Side-chain substitutions in a minibinder against CutA

A tyrosine flanked by a serine and a glutamate, in a loop just past the end of a helix, was the landmark of this site on the divalent-cation tolerance protein CutA from unclassified Rhodospirillaceae. The site also took in the polar first turns of another helix and parts of the nearby strands. All structures and binding effects described here were computed, and none was measured.

Target sequence: MKQLNTKVIYFTTKTNTEVQKIARILVEERLVACVNIIGPSTSIYRWDDEIIKTNEFIAIAKTSSKNSKKSVKRLIELHSYECPAVLIVDIETGNEEFISWINKVVK

Starting minibinder, 86 residues: PGRLKDEAAREFTARLKELLARDEDLPLPGLTDEQIESLAHDLYMYQAYGYDAAEIAEYYGFRDRAEVERLAEKYRGLFEAIRRRR

In silico complex, binder last:
């Protein structure tokens, strides 16, 4: 089994309080190794044929490939939206010691 | 962006946003309309799902969690009314 492949889980939330709570839970449950939180960010999107501009909060979580789908499932359970923006992105390579740390601290 | 799972959250947020915009006792001057909407949502989530009042206070610039708790209590009747109707 190769645990060399790690994933970024990118997601957004409506409020800072939500992203803080979700991030803490995911780390506490060892589903992800760490979460970077960025915000407020500006989102521009089409909704009911209008262009809407609003603030959101971005989370960048890092985890093992093994845990990525389980983490997304948990994240969706915790999220306030019916269909939250959640994406899994492959990490091609990086600092090997950091990647090793990700795999060590998650379940 | 997305549609909220909890429809009572949607209604409460919309109604509280209007009330907070005119609340002369709100201890935070200068919040934008978007910040007021965000705060209204967080107050619903505090009441319904146990979001952390201290984290809310820190983000919006309240003095402490007690100011958030007092604000939530001021509008607890609205929270209860909306949840009872749904």
């Amino acid at each position: 089994m190769k645990q060399l492949n790690t994933k970024v889980i990118y997601f957004t939330t409506k409020t800072n309080t939500e992203v803080q709570k979700i991030a803490r839970i995911l780390v506490e449950e060892r589903l992800v190794a760490c979460v970077n939180i960025i915000g407020p960010s500006t989102s521009i999107y089409r909704w009911d044929d209008e262009i809407i501009k609003t603030n959101e909060f971005i989370a960048i979580a890092k985890t093992s490939s093994k845990n990525s789908k389980k983490s997304v499932k948990r994240l969706i359970e915790l999220h306030s939206y019916e269909c939250p923006a959640v994406l899994i992105v492959d990490i091609e390579t990086g600092n090997e010691e950091f990647i090793s740390w990700i795999n060590k601290v998650v379940k | 962006p997305g549609r909220l799972k909890d429809e009572a959250a949607r209604e409460f947020t919309a109604r509280l946003k209007e009330l907070l915009a005119r609340d002369e006792d709100l201890p935070l001057p200068g919040l934008t309309d978007e910040q007021i909407e965000s705060l209204a949502h967080d107050l619903y989530m505090y009441q319904a799902y146990g979001y952390d009042a201290a984290e809310i206070a820190e983000y919006y610039g309240f003095r402490d969690r007690a100011e958030v708790e007092r604000l939530a209590e001021k509008y607890r009747g609205l929270f209860e009314a909306i949840r009872r109707r749904r």

In the starting model, the binder's N-terminal loop lay along target Ser80, Tyr81 and Glu82. Its second helix met target Lys14, Thr15 and Thr17 and reached the strand at Thr54 and Asn55, while the following loop and third helix covered the target helix beginning at Asn16. Each candidate was made from, and compared with, the best design at that point, called the parent.

1. Pro1Leu and Leu4Lys together had a strongly detrimental predicted effect on affinity. In the parent's N-terminal loop, Pro1 rested against target Tyr45, and Leu4 against target Ser80 and Tyr81. The candidate could not be placed reliably on the target, so its contacts were unknown. A charged lysine may have been a poor replacement for leucine beside an aromatic ring, but the loss of proline could also have contributed. Neither substitution was kept.

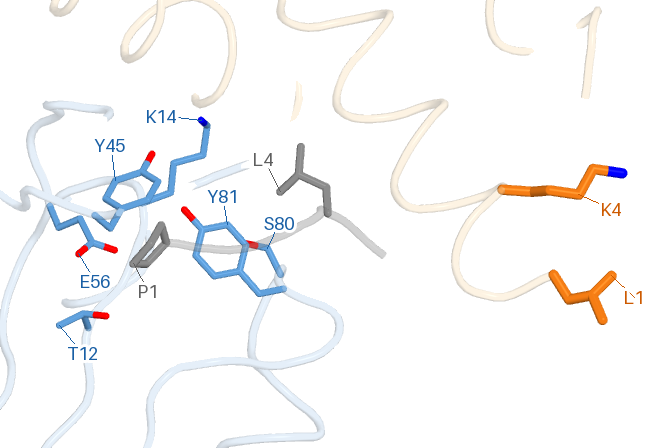
Pro1Leu and Leu4Lys are overlaid on the parent's pose near target Tyr45, Ser80 and Tyr81, with old side chains gray, new ones orange and target residues blue. Here and below, any dashes link polar atoms that lie close in one sampled model; some don't hold up in repeat predictions, and the text doesn't count them.

2. The model suggested that Asp42Ser with Tyr59His left affinity far lower than before. Asp42, on the binder's second helix, had hydrogen-bonded to target Thr15 and Thr17, and Tyr59, on the third, had lain against target Asn16 and Phe57. No dependable complex emerged. Serine probably lacked the reach to span those threonines, and histidine offered a smaller, more polar ring to the phenylalanine, though the two effects could not be separated. The parent stayed.

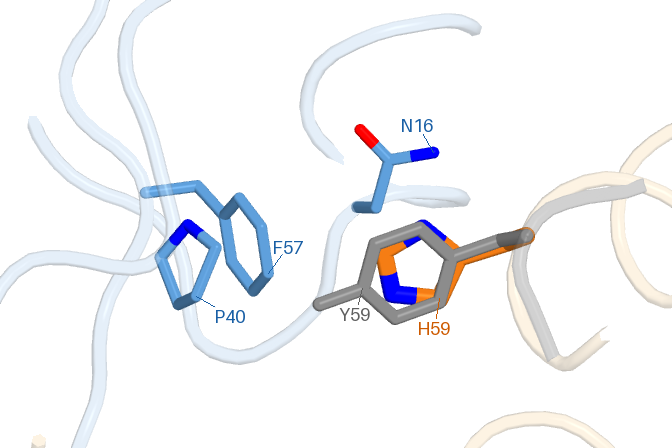
Tyr59His is overlaid on the parent's pose beside target Asn16, Pro40 and Phe57.

3. From what the model said, Lys5Ala likely diminished binding greatly. Binder Lys5 had donated hydrogen bonds to the backbone of target Ile76, Glu77 and His79, paired its main chain with that of Ser80, and lain along Ser80, Tyr81 and Glu82. An ammonium group suits the end of a helix, where carbonyl oxygens point outward without partners. The alanine variant had no well-defined binding mode, plausibly because it lacked both that cap and the long stem beneath it, and it was dropped.

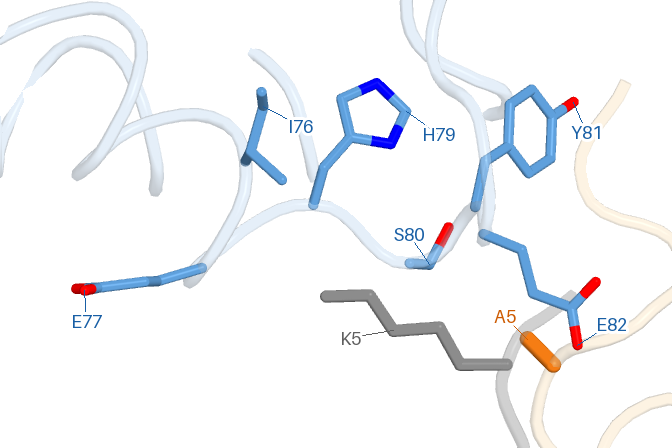
Lys5Ala is shown on the parent's pose with target Ile76, Glu77 and His79 through Glu82.

4. The variant carrying Lys5His and Glu55Tyr was expected to lose much of its affinity. Its position on the target was uncertain. Histidine, shorter than lysine and mostly neutral, presumably could not reach and satisfy the same target carbonyls. Glu55, on the binder's third helix, had only grazed target Thr17, Gln20, Lys21 and Arg24. Losing the lysine could have been enough, given candidate 3, so little was learned about the tyrosine. Both were discarded.

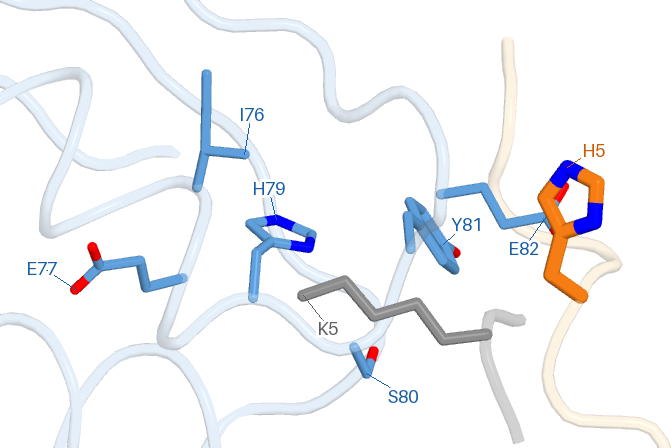
Lys5His is superimposed on the parent's pose among target Ile76, Glu77 and His79 through Glu82.

5. With Arg3Gln, the binder's predicted hold on the target loosened. Arg3, in the N-terminal loop, had lain against target Glu82 and shared a main-chain hydrogen bond with it. Glutamine could in principle make that bond too, which suggested that the arginine's length or its positive charge beside the glutamate mattered. The new complex was too uncertain to confirm this, and the arginine was retained.

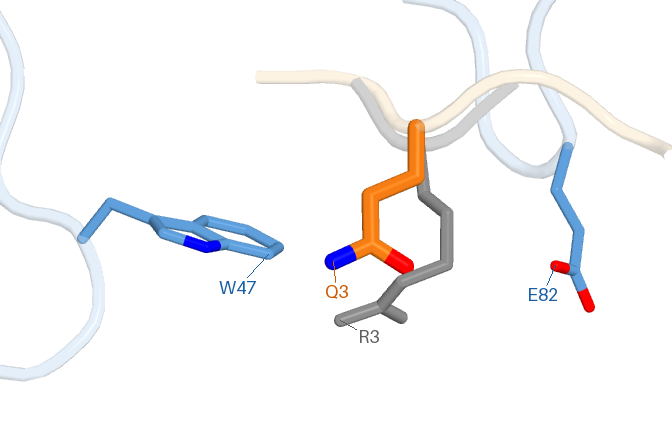
Arg3Gln is shown with target Trp47 and Glu82.

6. The computed effect of Tyr51Phe plus Ile56Arg on affinity was severely detrimental. Tyr51, in the loop between the binder's second and third helices, had covered target Thr17, Glu18 and Lys21, while Ile56 on the third helix also touched target Thr17. The candidate found no convincing placement. Phenylalanine removed a hydroxyl from polar surroundings, and arginine put a long, charged chain where a compact hydrophobic one had fitted. Either could have been responsible, and neither was carried forward.

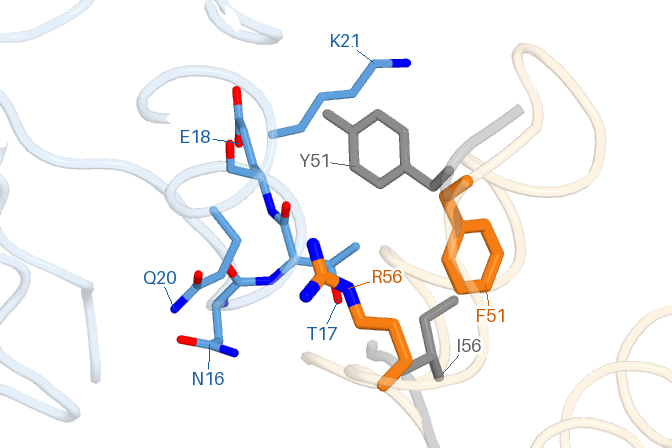
Tyr51Phe and Ile56Arg are laid onto the parent's pose near target Asn16, Thr17, Glu18, Gln20 and Lys21.

7. The model suggested that Ser38Asp with Glu55Asp left affinity far higher than before. On the binder's second helix, Ser38 had scarcely reached target Thr15, whereas Asp38 sat against it and formed a salt bridge with target Lys14. On the third helix, Asp55 replaced the glutamate's glancing contacts with packing against target Gln20 and a salt bridge to Arg24. Elsewhere, binder Glu34 also paired with target Lys14, binder Asp42 settled against target Thr17, and the backbone of binder Gly50 hydrogen-bonded to target Lys21, although binder His41 lost its contact with target Lys14. Short carboxylates appeared to suit these basic residues, but this candidate alone could not apportion the gain. It became the parent.

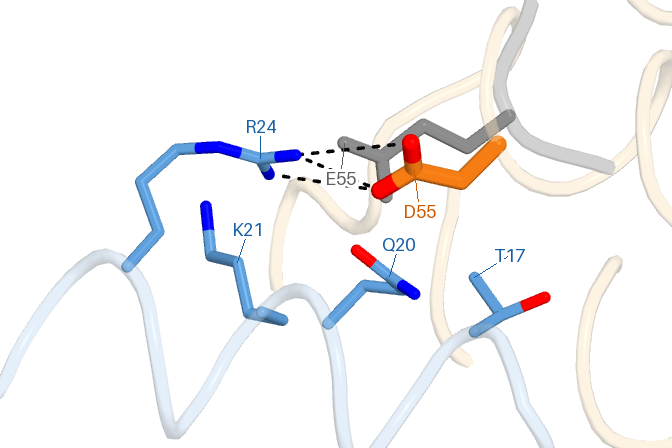
Glu55Asp is shown with target Thr17, Gln20, Lys21 and Arg24.

8. According to the model, Gly2Pro likely enhanced binding. The glycine in the binder's N-terminal loop had only brushed target Trp47 and Tyr81, whereas the proline ring lay against Tyr81. Binder Pro1 gave up its packing with target Tyr45. Proline pairs well with aromatic rings and restricts the backbone, so it may have both added contact and steadied the loop. This candidate became the parent, carrying Pro2, Asp38 and Asp55.

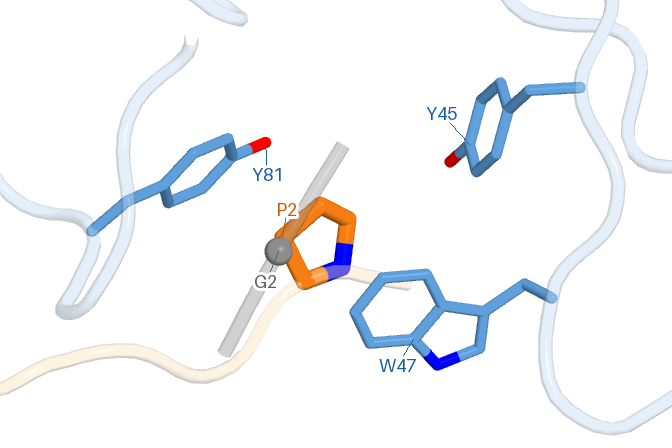
Gly2Pro is shown beside target Tyr45, Trp47 and Tyr81.

9. The Tyr49Glu variant was predicted to lose a great deal of affinity. At this position on the binder's second helix, both residues made only marginal contact with target Lys21, and the glutamate formed no salt bridge. Binder Pro2 gained contact with target Tyr45, while packing was lost between binder Arg3 and target Glu82 and between binder Glu34 and target Asn55. These shifts did not readily explain so large a loss. The tyrosine, which was kept, may have supported the binder's own fold.

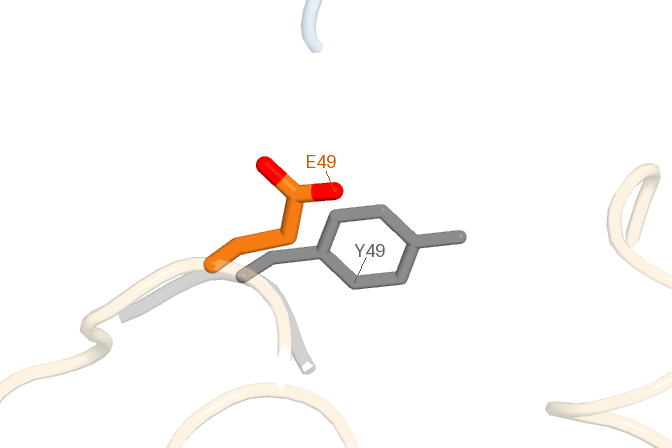
Tyr49Glu is shown alone, with no target residue near enough to be drawn.

10. With Met45Tyr, the modelled hold on the target was essentially unchanged. The methionine, on the binder's second helix, had just skimmed target Ser80, and the tyrosine made fuller contact with it. Binder His41 came to rest on target Lys14 and Thr15, and binder Glu37 took over from Glu34 in a salt bridge to target Lys14. The position seemed to accommodate a ring, but the rearranged contacts brought no clear advantage, so the parent stood.

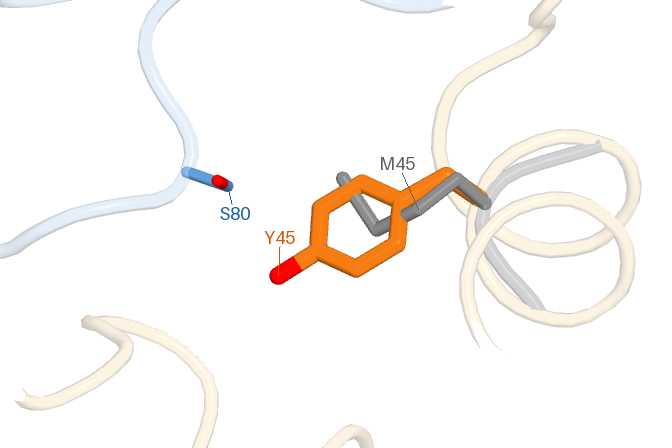
Met45Tyr in the binder is shown next to target Ser80.

11. Asp55Glu had a strongly detrimental effect on predicted affinity. The restored glutamate still formed a salt bridge with target Arg24 but no longer lay against Gln20. This reversal isolated one of the substitutions from candidate 7 and showed that charge alone was insufficient at binder position 55. The extra methylene probably spoiled the close fit against the target helix. Asp55 remained.

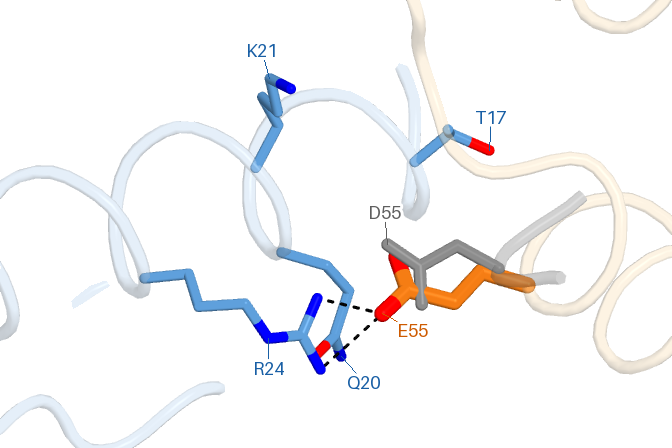
Asp55Glu is shown with target Thr17, Gln20, Lys21 and Arg24.

12. The model indicated that Arg3Gln with Tyr60Phe left affinity much lower than before. In this parent, binder Arg3 also formed a salt bridge with target Glu82. Glutamine preserved the main-chain hydrogen bond but lost both the bridge and the packing. On the binder's third helix, Tyr60 had lightly touched target Thr15 and Thr17, and phenylalanine made no consistent contact. The result agreed with candidate 5, though the missing hydroxyl may have added to the loss. Both substitutions were set aside.

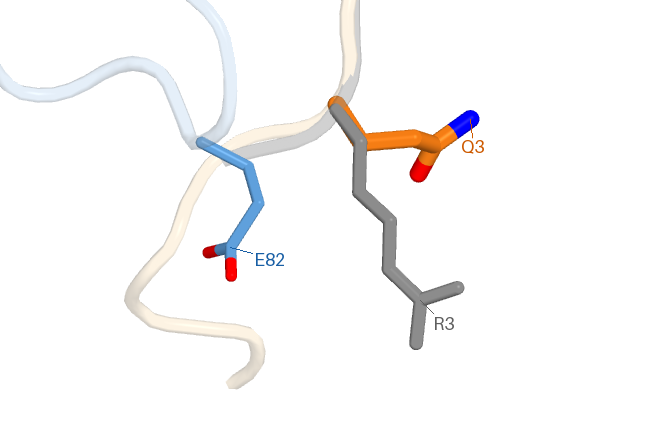
Arg3Gln is shown beside target Glu82.

13. From what the model said, Asp55Asn likely diminished binding. Asparagine, nearly the same size but neutral, lost the salt bridge to target Arg24 and made only faint contact with Thr17 and Gln20. Binder Glu34 also lost its packing against target Asn55. Taken with candidate 11, this implied that binder position 55 needed both a negative charge and a short side chain, and the aspartate stayed.

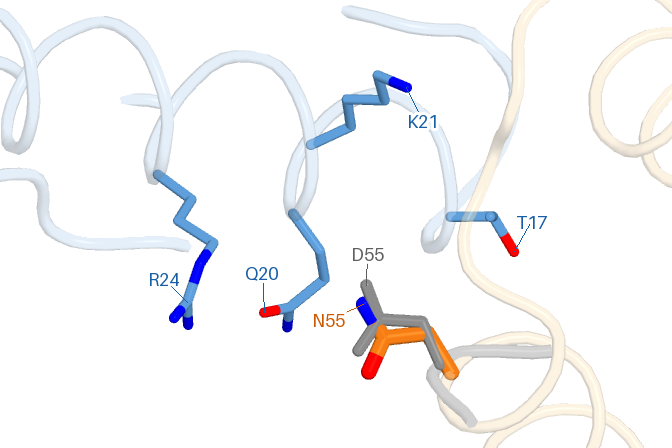
Asp55Asn is shown with target Thr17, Gln20, Lys21 and Arg24.

14. The Tyr51Lys variant was expected to lose affinity heavily. The binder's tyrosine had spread across target Thr17, Glu18 and Lys21, and with lysine no trustworthy arrangement was found. Lysine might have paired with target Glu18, but it would also have approached the positive Lys21, and a flexible chain was probably a poor substitute for a broad ring. It was not adopted.

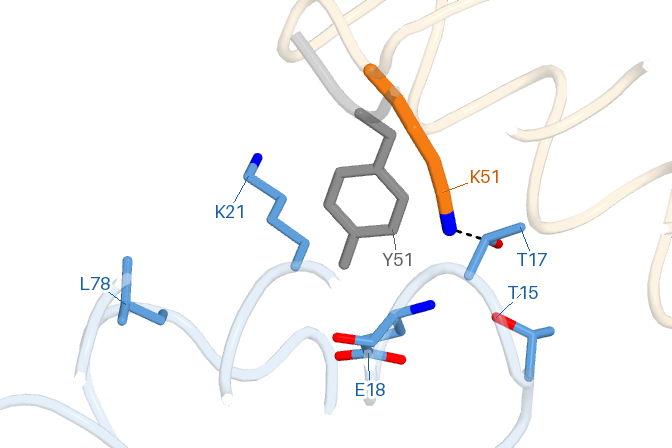
Tyr51Lys is shown among target Thr15, Thr17, Glu18, Lys21 and Leu78.

15. With Tyr51Leu and Asp52Ser, the computed hold on the target loosened greatly. Asp52, next to the tyrosine in the binder's loop, had been only at the fringe of target Thr17 and Arg24, and the candidate's contacts could not be established. Phenylalanine, lysine and leucine at binder position 51 had each accompanied a large loss, consistent with a need for both ring and hydroxyl, although only lysine was tested alone. The parent was retained.

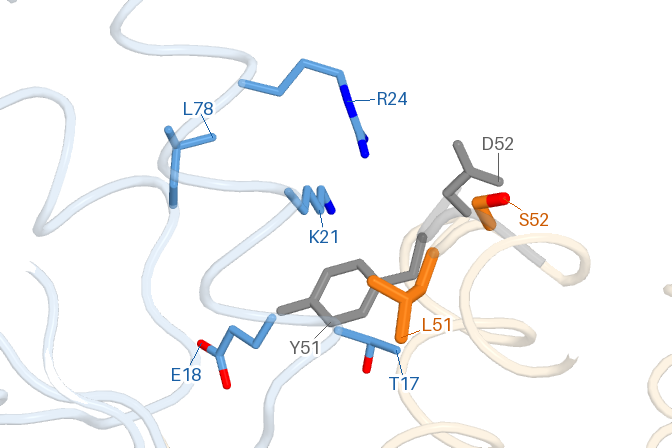
Tyr51Leu and Asp52Ser are shown with target Thr17, Glu18, Lys21, Arg24 and Leu78.

16. The predicted effect of Lys5Leu plus His41Phe on affinity was highly detrimental. His41, on the binder's second helix, had made only slight contact with target Thr15 and Ser80, whereas binder Lys5 had capped the target helix. The binding mode again became unclear. Leucine offered an aliphatic surface but no side-chain hydrogen bonds, which fitted the idea that the lysine's ammonium group mattered. The phenylalanine's share was unknown, and neither substitution was kept.

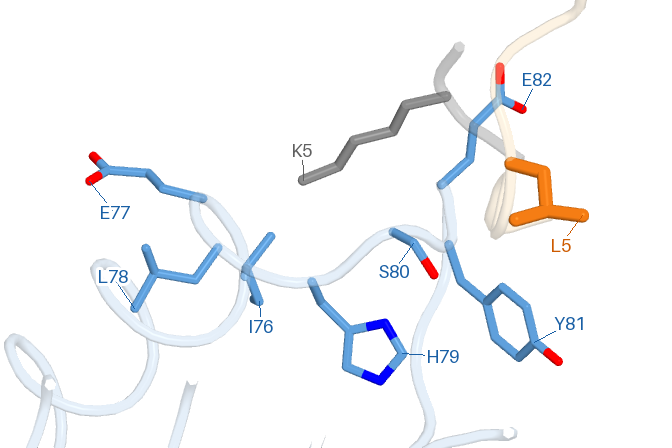
Lys5Leu is overlaid on the parent's pose alongside target Ile76 through Glu82.

17. The model suggested that Asp38Asn with His41Glu left affinity lower than before. Binder Asn38 still lay against target Lys14 and Thr15 but lacked the salt bridge to the lysine, and binder Glu41 brought a negative charge close to target Glu18. A lost attraction and a new repulsion were both plausible causes, and their contributions could not be told apart. The parent was unchanged.

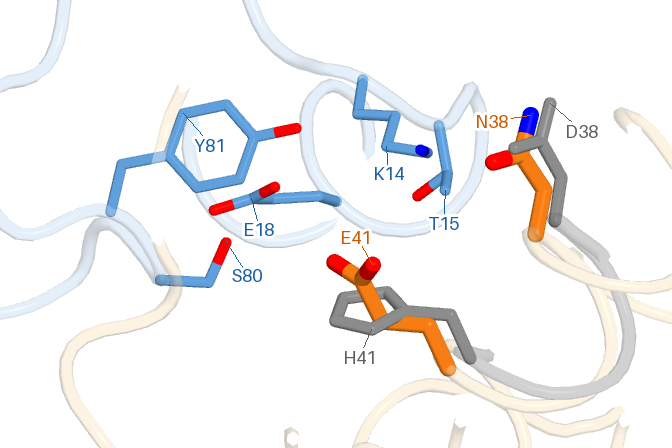
Asp38Asn and His41Glu are shown with target Lys14, Thr15, Glu18, Ser80 and Tyr81.

18. According to the model, Ile56Gln with Tyr59Val likely diminished binding sharply. On the binder's third helix, Ile56 had rested on target Thr17, and Tyr59 on target Asn16 and Phe57. The candidate had no reliable seat on the target. Glutamine made a hydrophobic contact polar, while valine was probably too short to reach the phenylalanine and is less suited to a helix. Neither was tested alone, and both were dropped.

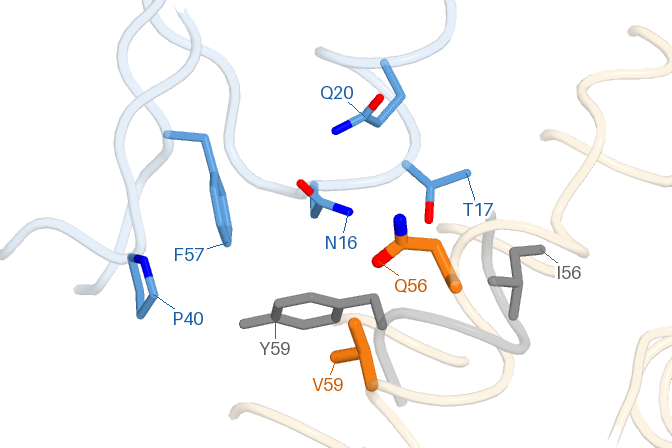
Ile56Gln and Tyr59Val are laid onto the parent's pose near target Asn16, Thr17, Gln20, Pro40 and Phe57.

The best design overall was candidate 8, which differed from the start by Gly2Pro, Ser38Asp and Glu55Asp. It was predicted to bind far better than the starting design, and its interface was modelled with confidence.

Final sequence: PPRLKDEAAREFTARLKELLARDEDLPLPGLTDEQIEDLAHDLYMYQAYGYDAADIAEYYGFRDRAEVERLAEKYRGLFEAIRRRR

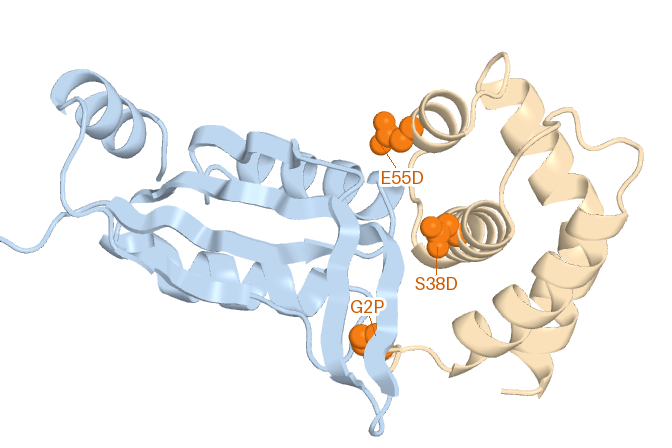
The whole final complex is shown with the target pale blue, the binder pale orange and the side chains from Gly2Pro, Ser38Asp and Glu55Asp as orange spheres.

Around target Tyr81, the predictions favored a binder loop with proline at position 2 against the ring, arginine at 3 beside target Glu82, and lysine at 5 to meet the carbonyls at the end of the target helix. Opposite the target's basic residues they favored short acids. The clearest case was aspartate at binder position 55, facing target Gln20 and Arg24, with aspartate at 38, facing target Lys14, supported by paired substitutions. Tyrosine was preferred at binder position 51, over target Thr17, Glu18 and Lys21. Binder Leu4, Ile56 and Tyr59 supplied further packing, and Glu34 and Asp42 further hydrogen bonds, though none of these was varied alone.

The predictions disfavored removing the positive side chains at binder positions 3 and 5, lengthening or neutralizing Asp55, and replacing Tyr51 or even the peripheral Tyr49 with the charged residues tried. Less directly, they argued against shrinking binder Tyr59 or placing an acid at position 41, near target Glu18.